How does an antibody grip a surface made largely of loops, where greasy side chains sit right beside exposed backbone? Covering a leucine pays, but covering a polar group costs unless it finds a partner. We face this problem on a type 1 fimbrial protein from an unclassified Pseudomonas. The binding effects we discuss come from computed structures, and neither has been measured.

The target, possibly a single domain: MRAIPCEKVEANGRVLTVSLRLDPIGPVIDATNGVLSLTPGAGTATGVGLQVLHLSGGPWMLSQNQLLNTVLGPGTTSLNIPMSARYLQTASTITPGTANAVATYTIIYQ

Our starting Fv: VH: DVQLQQSGAELVRPGASVKLSCKASGYNFLYHVIHWVKQTPVHGLEWIGAILPYFDQEAYSQKFKGKATKTADKSSSTAYMELRSLTSEDSAVYYCTIEDPDTMTQAYWGQGTLVTVSS VL: DIVMTQSPKSMSMSVGERVTLSCKASENVNNYISWYQQKPEQSPKLLIYGASNRHTGVPDRFTGSGSATDFTLTLSSVQAEDLADYYCGQNHGEPITFGAGTKLELK

The predicted pose of the binder on its target:
Amino acid sequence: MRAIPCEKVEANGRVLTVSLRLDPIGPVIDATNGVLSLTPGAGTATGVGLQVLHLSGGPWMLSQNQLLNTVLGPGTTSLNIPMSARYLQTASTITPGTANAVATYTIIYQ
Amino acid sequence: DVQLQQSGAELVRPGASVKLSCKASGYNFLYHVIHWVKQTPVHGLEWIGAILPYFDQEAYSQKFKGKATKTADKSSSTAYMELRSLTSEDSAVYYCTIEDPDTMTQAYWGQGTLVTVSS
Amino acid sequence: DIVMTQSPKSMSMSVGERVTLSCKASENVNNYISWYQQKPEQSPKLLIYGASNRHTGVPDRFTGSGSATDFTLTLSSVQAEDLADYYCGQNHGEPITFGAGTKLELK
Repeated sequence: MRAIPCEKVEANGRVLTVSLRLDPIGPVIDATNGVLSLTPGAGTATGVGLQVLHLSGGPWMLSQNQLLNTVLGPGTTSLNIPMSARYLQTASTITPGTANAVATYTIIYQ
Repeated sequence: DVQLQQSGAELVRPGASVKLSCKASGYNFLYHVIHWVKQTPVHGLEWIGAILPYFDQEAYSQKFKGKATKTADKSSSTAYMELRSLTSEDSAVYYCTIEDPDTMTQAYWGQGTLVTVSS
Repeated sequence: DIVMTQSPKSMSMSVGERVTLSCKASENVNNYISWYQQKPEQSPKLLIYGASNRHTGVPDRFTGSGSATDFTLTLSSVQAEDLADYYCGQNHGEPITFGAGTKLELK
């Protein structure tokens, strides 16, 4: 994920903690392991999901606030949230097709 | 045949900076996460952070934020780590390692670079 | 940070004996655990990933097991070449953290 622009922080020189929540658009395959369903449609692949991961290789848990390993100080103008993804077999057989997935994100400042 | 060749041992004074290199071959450098790990007898293995060269995405352990800076040179398939404001606490062996995308685990390790900080 | 606690700190064994090394996580790490072997003057070598999967080229005498917080590495029959330090590491949470290691000595 590329850098996300953020509003400049000017609150008394305070440092803010940041959390991110990823919410799937549709049904989720495995929220605790970060596994999204593919966008449904004719020609969509079956038997696979898209796993969202931290760069360290661990799962990006879905539908809950995940505290980021960063803080926002005065003058910060952007927030970089590093992620990776891989396709994961979720059924005994796979059918080929398109393999897109979508999630919404929410950034929580504290 | 995956290989990670790290730069040679460094003997440096307190307060200086050092830039360590890790030259990769045998795989597509752009698409694999590179990690840096510090090893000392006192603290054992400590994860410093990671970089994915294709997107220039980085992650750091909070402990090493401000101490270490990671970069990657795509044209030479070389990752770098700079350690600044060196103290005796920075004396260690430093490894680069790449993540195997199938296991999401540090499968291939460089030979390590010994950094010795002495006055 | 997730603390990984390894035991024992060291052990001495004879060739052919069965060895069991312990690794405990301070939080649930599901199966996001790996085991590494480090011989003197060498870098770590991945043995086990995902708690129980042997990395390519690792002999079947190495077996990983466990889940959630309690993990073990078992050598069914120790060989002279297995003299090394053994580390567990987790990457379920960030930062990645490692245990302090277990030294395996032969004699």

Numbering runs sequentially along each chain. Antibody residues are marked VH or VL, and unmarked ones are the target's. We compare each mutant with the reference, the best design so far.

## VH L52Y/D102G

We begin with VH L52, which grazes L55, and VH D102, which grazes R86. Predicted affinity falls, and no reliable pose emerges. Tyrosine may be too bulky, or glycine may loosen CDR-H3; the pair cannot tell us which.

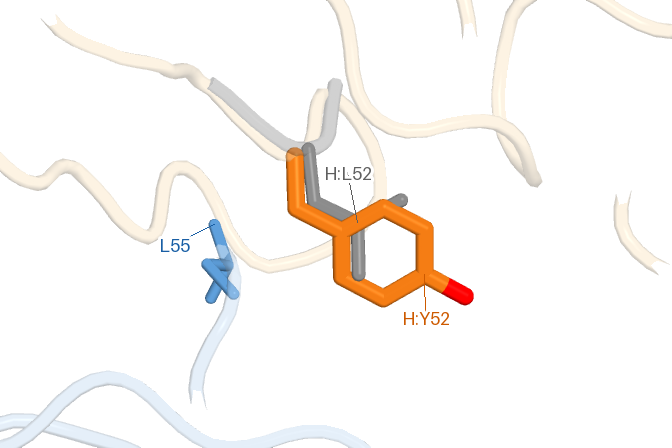
VH L52Y near L55, laid onto the earlier pose, with the old side chain gray, the new one orange and target residues blue. Dashes in these pictures mark polar contacts in a single prediction; the description keeps to bonds found in a majority of the models.

## VL Y32W

VL Y32 hydrogen-bonds to N33 and Q51 and lies against G58 and P59. With tryptophan, predicted affinity holds about steady. The larger ring keeps the N33 bond and the packing but merely leans on Q51, while VL N91 loses its bond to the S56 backbone. Extra size seems to buy nothing, so tyrosine stays.

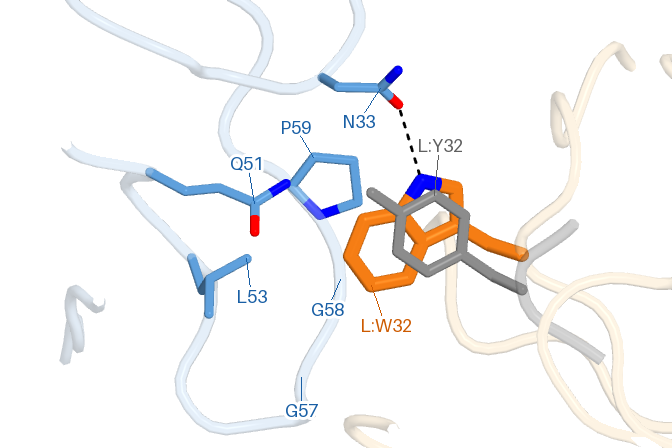
VL Y32W with N33, Q51, G58 and P59.

## VH A50I

VH A50, in CDR-H2, only brushes L55. The mutant is predicted to bind more weakly and has no dependable pose. Since this is a lone change, we can blame the isoleucine, probably because a branched side chain does not fit beside L55.

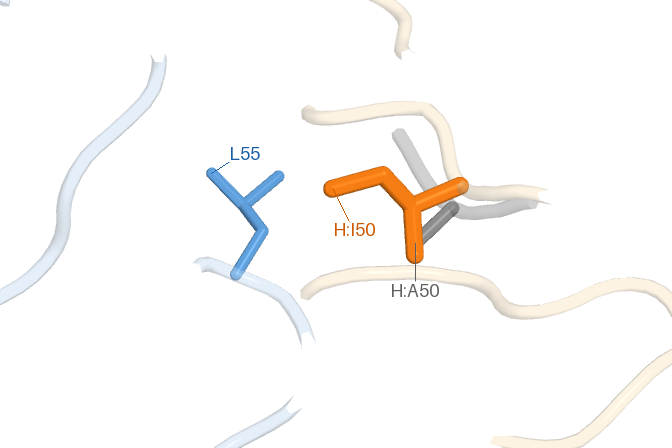
VH A50I beside L55, laid onto the earlier pose.

## VH Q57I, VL N91V

VH Q57 bonds to the M1 backbone and touches M1, L55 and P82. VL N91 bonds to the backbone of S56 and, through its own backbone, to G58. Predicted affinity falls, with the pose uncertain. Both changes remove an amide that could satisfy target backbone, a plausible cost, though we cannot apportion it.

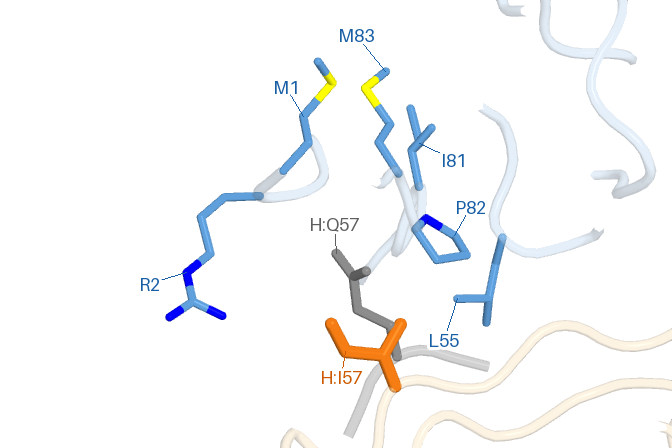
VH Q57I with M1, L55 and P82.

## VH M104L, VL N30R

VH M104 rests on L53 and R86, while VL N30 hardly reaches N33. This mutant is predicted to bind more tightly and becomes the reference. The leucine keeps methionine's contacts and adds G57. The arginine lies along T32 and bonds to its backbone and to N33. Snugger packing or longer polar reach could each explain the gain.

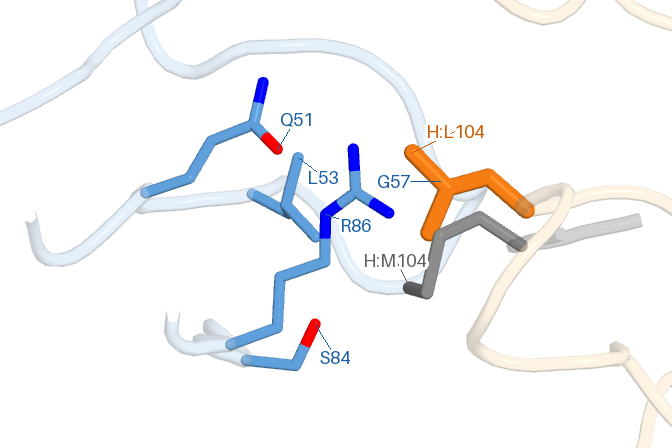
VH M104L with L53, G57 and R86.

## VH F55L, VL H92F

VH F55 skims M1, and VL H92 sits against P59. Predicted affinity rises, and we carry both changes forward. VH L55 only skims R2, but VL F92 covers M61 as well as P59. A nonpolar ring suits that patch and is the likelier contributor, although it is not tested alone. Meanwhile, VL R30 stops packing against T32, and VL N91 loses its S56 bond.

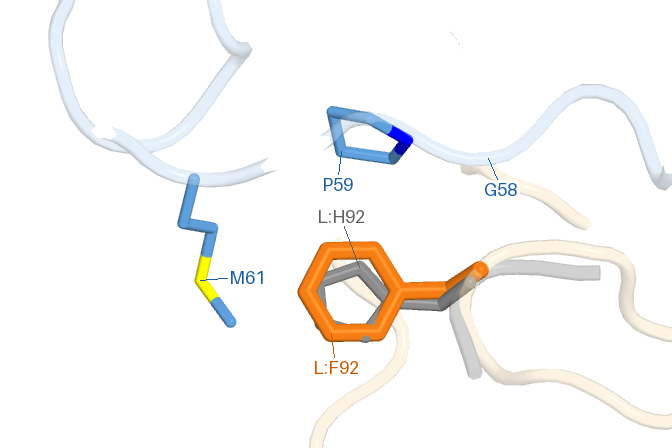
VL H92F with G58, P59 and M61.

## VH D56P/L104P

VH D56 has no lasting target contact, and VH L104 leans on L53 and R86. Predicted affinity is essentially unchanged, so the reference stands. VH P56 remains out of contact, while VH P104 meets L53, G57 and R86. VL N91 regains its S56 bond, but VH W47 and VL E94 lose contacts with S56, and VH P101 loses a backbone bond to R86. These shifts may cancel.

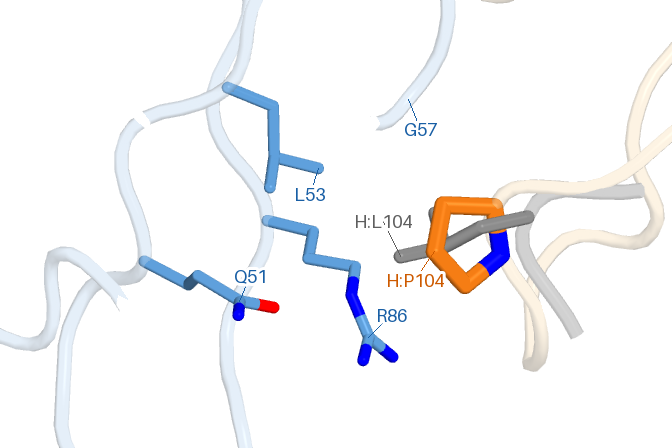
VH L104P with L53, G57 and R86.

## VH D56Q, VL R30H

VH D56 is clear of the target, and in the current reference VL R30 just grazes T32. The mutant is predicted to bind about as tightly, and we keep neither change. VH Q56 finds no steady partner, VL H30 settles against T32, and the VL N91 bond to S56 returns. Both positions appear fairly tolerant.

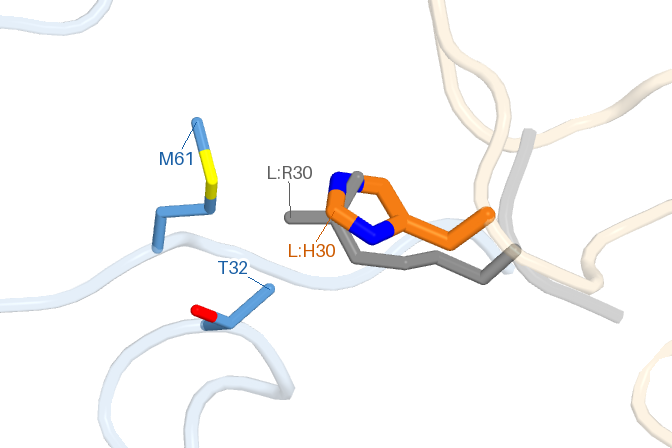
VL R30H with T32 and M61.

## VH E58M, VL E94H

VH E58 lightly touches L55 and P82, while VL E94 lies against S56 and hydrogen-bonds to it. Predicted affinity falls sharply, and no trustworthy pose remains. A rigid ring may fit poorly beside S56, but the mutant also gives up negative charge at both positions, so the cause stays open.

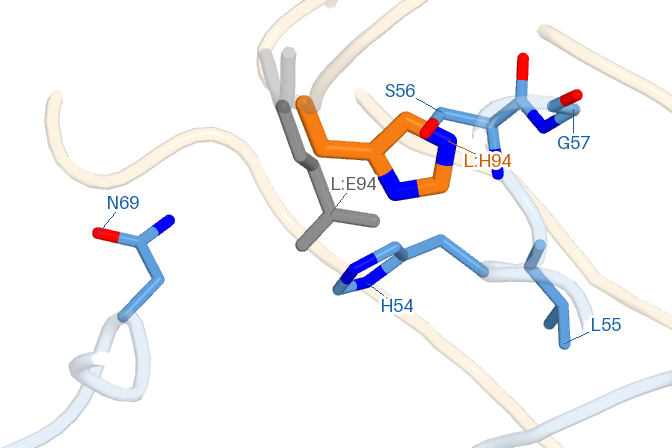
VL E94H with H54, S56 and N69, laid onto the earlier pose.

## VH E99Q, VL Y32F

VH E99 barely reaches L55, S56 and G57, while VL Y32 bonds to N33 and rests on P59. Predicted affinity rises, giving us a new reference.

VH Q99 now bonds to the backbone of L55 and S56. An amide can donate hydrogen bonds to carbonyls, which a carboxylate cannot, and that may be the advantage. VL F32 gives up the N33 bond and covers G58 and P59. Nearby, VH A50 meets L55, VL N91 recovers its S56 bond, and VL E94 trades a bond to S56 for contact with H54, while VH H35 and VH W47 leave S56. With so much moving, neither change gets sole credit.

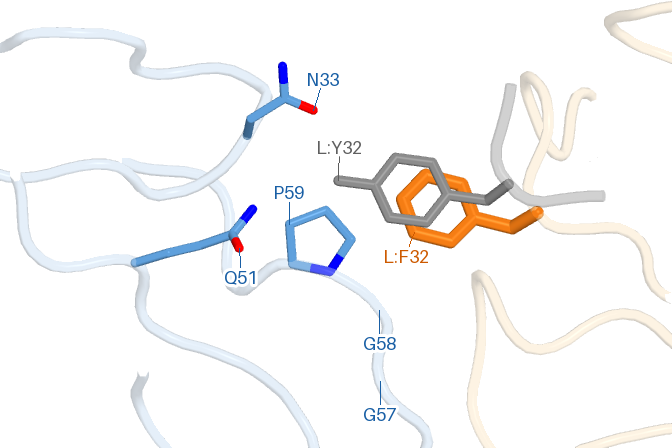
VL Y32F with N33, G58 and P59.

## VL P95S

VL P95, in CDR-L3, makes only glancing contact with N69. With serine, the antibody is predicted to bind more tightly, and we adopt the change. VL S95 hydrogen-bonds to N69, which proline cannot do through its ring. VH Q62 also reaches N69, VH A59 meets P82, and the VL G93 backbone bonds to S56, while VL E94 lets go of L55 and S56. Serine probably helps both by bonding and by letting the loop resettle.

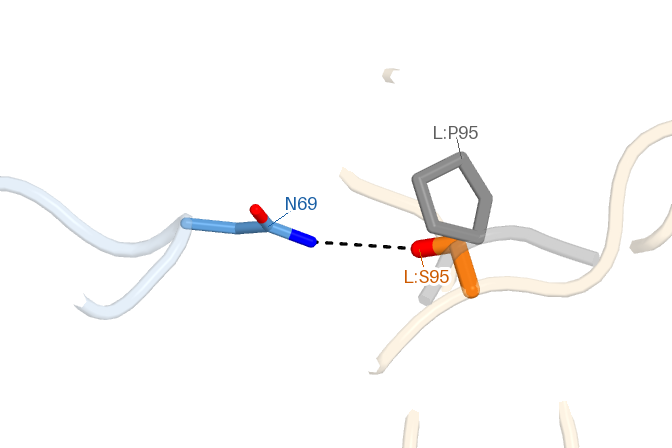
VL P95S beside N69.

## VL R30N/E94W

In this reference, VL R30 bonds to the T32 backbone and N33. VL E94 touches H54 and N69 and bonds to the N69 backbone. We see a steep fall in predicted affinity and no credible pose. Our starting design accommodates asparagine at VL 30, so suspicion falls mainly on the tryptophan, which may crowd this junction of loops.

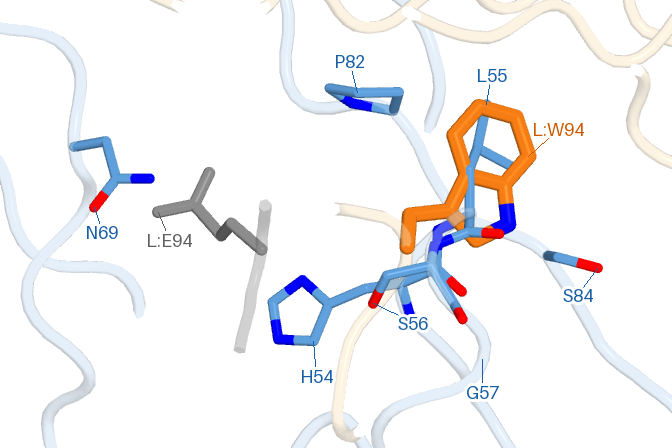
VL E94W with H54, S56 and N69, laid onto the earlier pose.

## VH V33T/L55Y

VH V33 rests against the target's L55, and VH L55 skims R2. Predicted affinity hardly moves, and the reference stays. Threonine, shaped much like valine, keeps the same contact, and tyrosine still only skims R2. Shape may matter more than polarity at VH 33, while VH 55 seems peripheral.

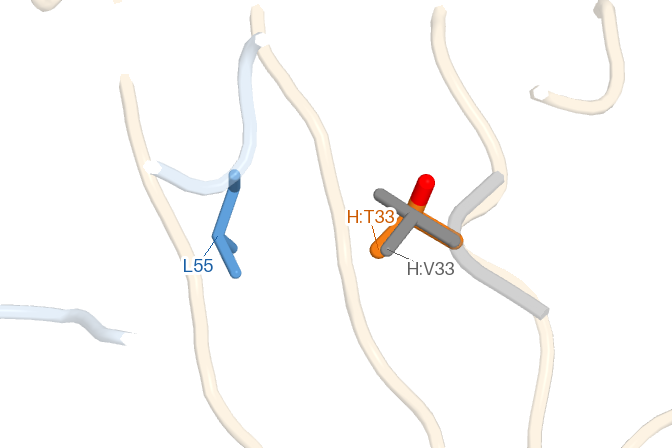
VH V33T against the target's L55.

## VL E94L/S95Q

VL E94 touches H54 and N69, and both it and VL S95 hydrogen-bond to N69. The mutant is predicted to bind far more weakly, without a reliable pose. Leucine removes the charge, and glutamine may be too long to replace serine. Every replacement of VL E94 accompanies a large predicted loss, suggesting that glutamate matters, although it is never changed alone.

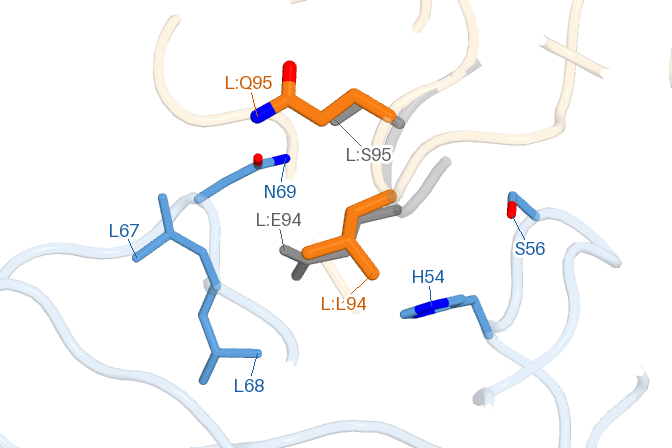
VL E94L/S95Q with H54, L68 and N69, laid onto the earlier pose.

## VH L52Q/D102R

VH L52 now lies against S84, and VH D102 bonds to R86 through its backbone. Predicted affinity stays level, so we keep neither change. Glutamine only brushes L55 and S84, while arginine preserves the R86 bond. That bond needs no particular side chain, which may explain why charge reversal is tolerated. The earlier loss with VH L52Y/D102G therefore looks more like ring bulk or glycine flexibility than missing charge.

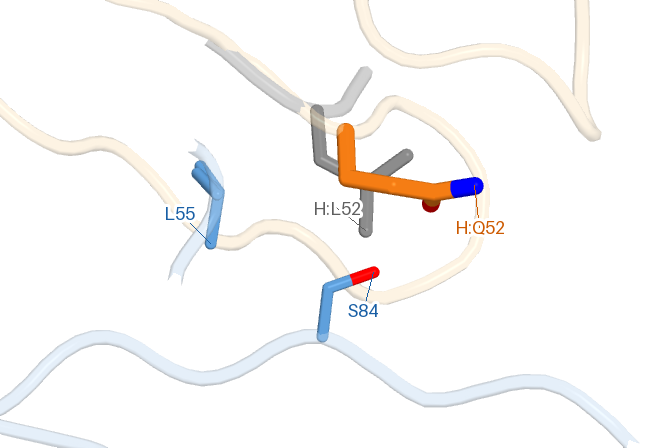
VH L52Q with L55 and S84.

## What this target wants

Our best design carries VH F55L/E99Q/M104L and VL N30R/Y32F/H92F/P95S. It is predicted to bind far more tightly than the start, with a confidently modelled interface.

Its sequence: VH: DVQLQQSGAELVRPGASVKLSCKASGYNFLYHVIHWVKQTPVHGLEWIGAILPYLDQEAYSQKFKGKATKTADKSSSTAYMELRSLTSEDSAVYYCTIQDPDTLTQAYWGQGTLVTVSS VL: DIVMTQSPKSMSMSVGERVTLSCKASENVRNFISWYQQKPEQSPKLLIYGASNRHTGVPDRFTGSGSATDFTLTLSSVQAEDLADYYCGQNFGESITFGAGTKLELK

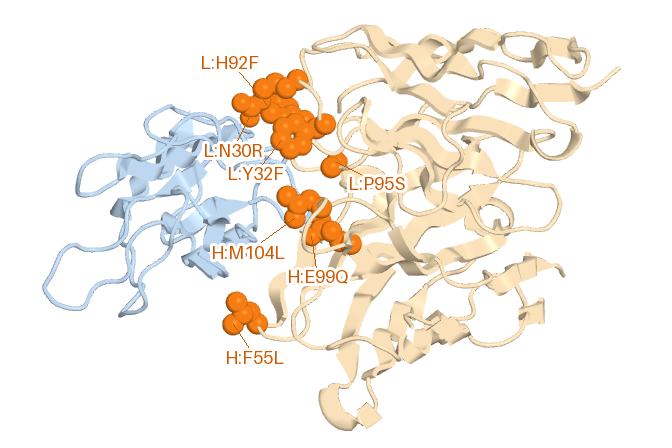
The final complex, with the target pale blue, the binder pale orange and side chains that differ from the start as orange spheres.

The predictions favor a binder that surrounds the target loop from L55 to P59 and satisfies its backbone with amides, at VH Q99 and VL N91, with VH Q57 doing likewise for M83. They favor compact side chains against L55, at VH 33, 50 and 59, and a modest nonpolar one at VH 104 against L53, G57 and R86. Phenylalanines at VL 32 and 92 cover the patch formed by G58, P59 and M61.

Around the edges, the predictions favor polar partners: VL E94 and a small serine at VL 95 for N69, and arginine at VL 30 for T32 and N33, though histidine seems acceptable there. VH 55 and 56 offer latitude. Bulk at VH 50 is disfavored. So, less certainly because the changes come in pairs, are replacing VL E94, swapping the amides at VH 57 and VL 91 for hydrocarbon, and combining a large ring at VH 52 with glycine at VH 102.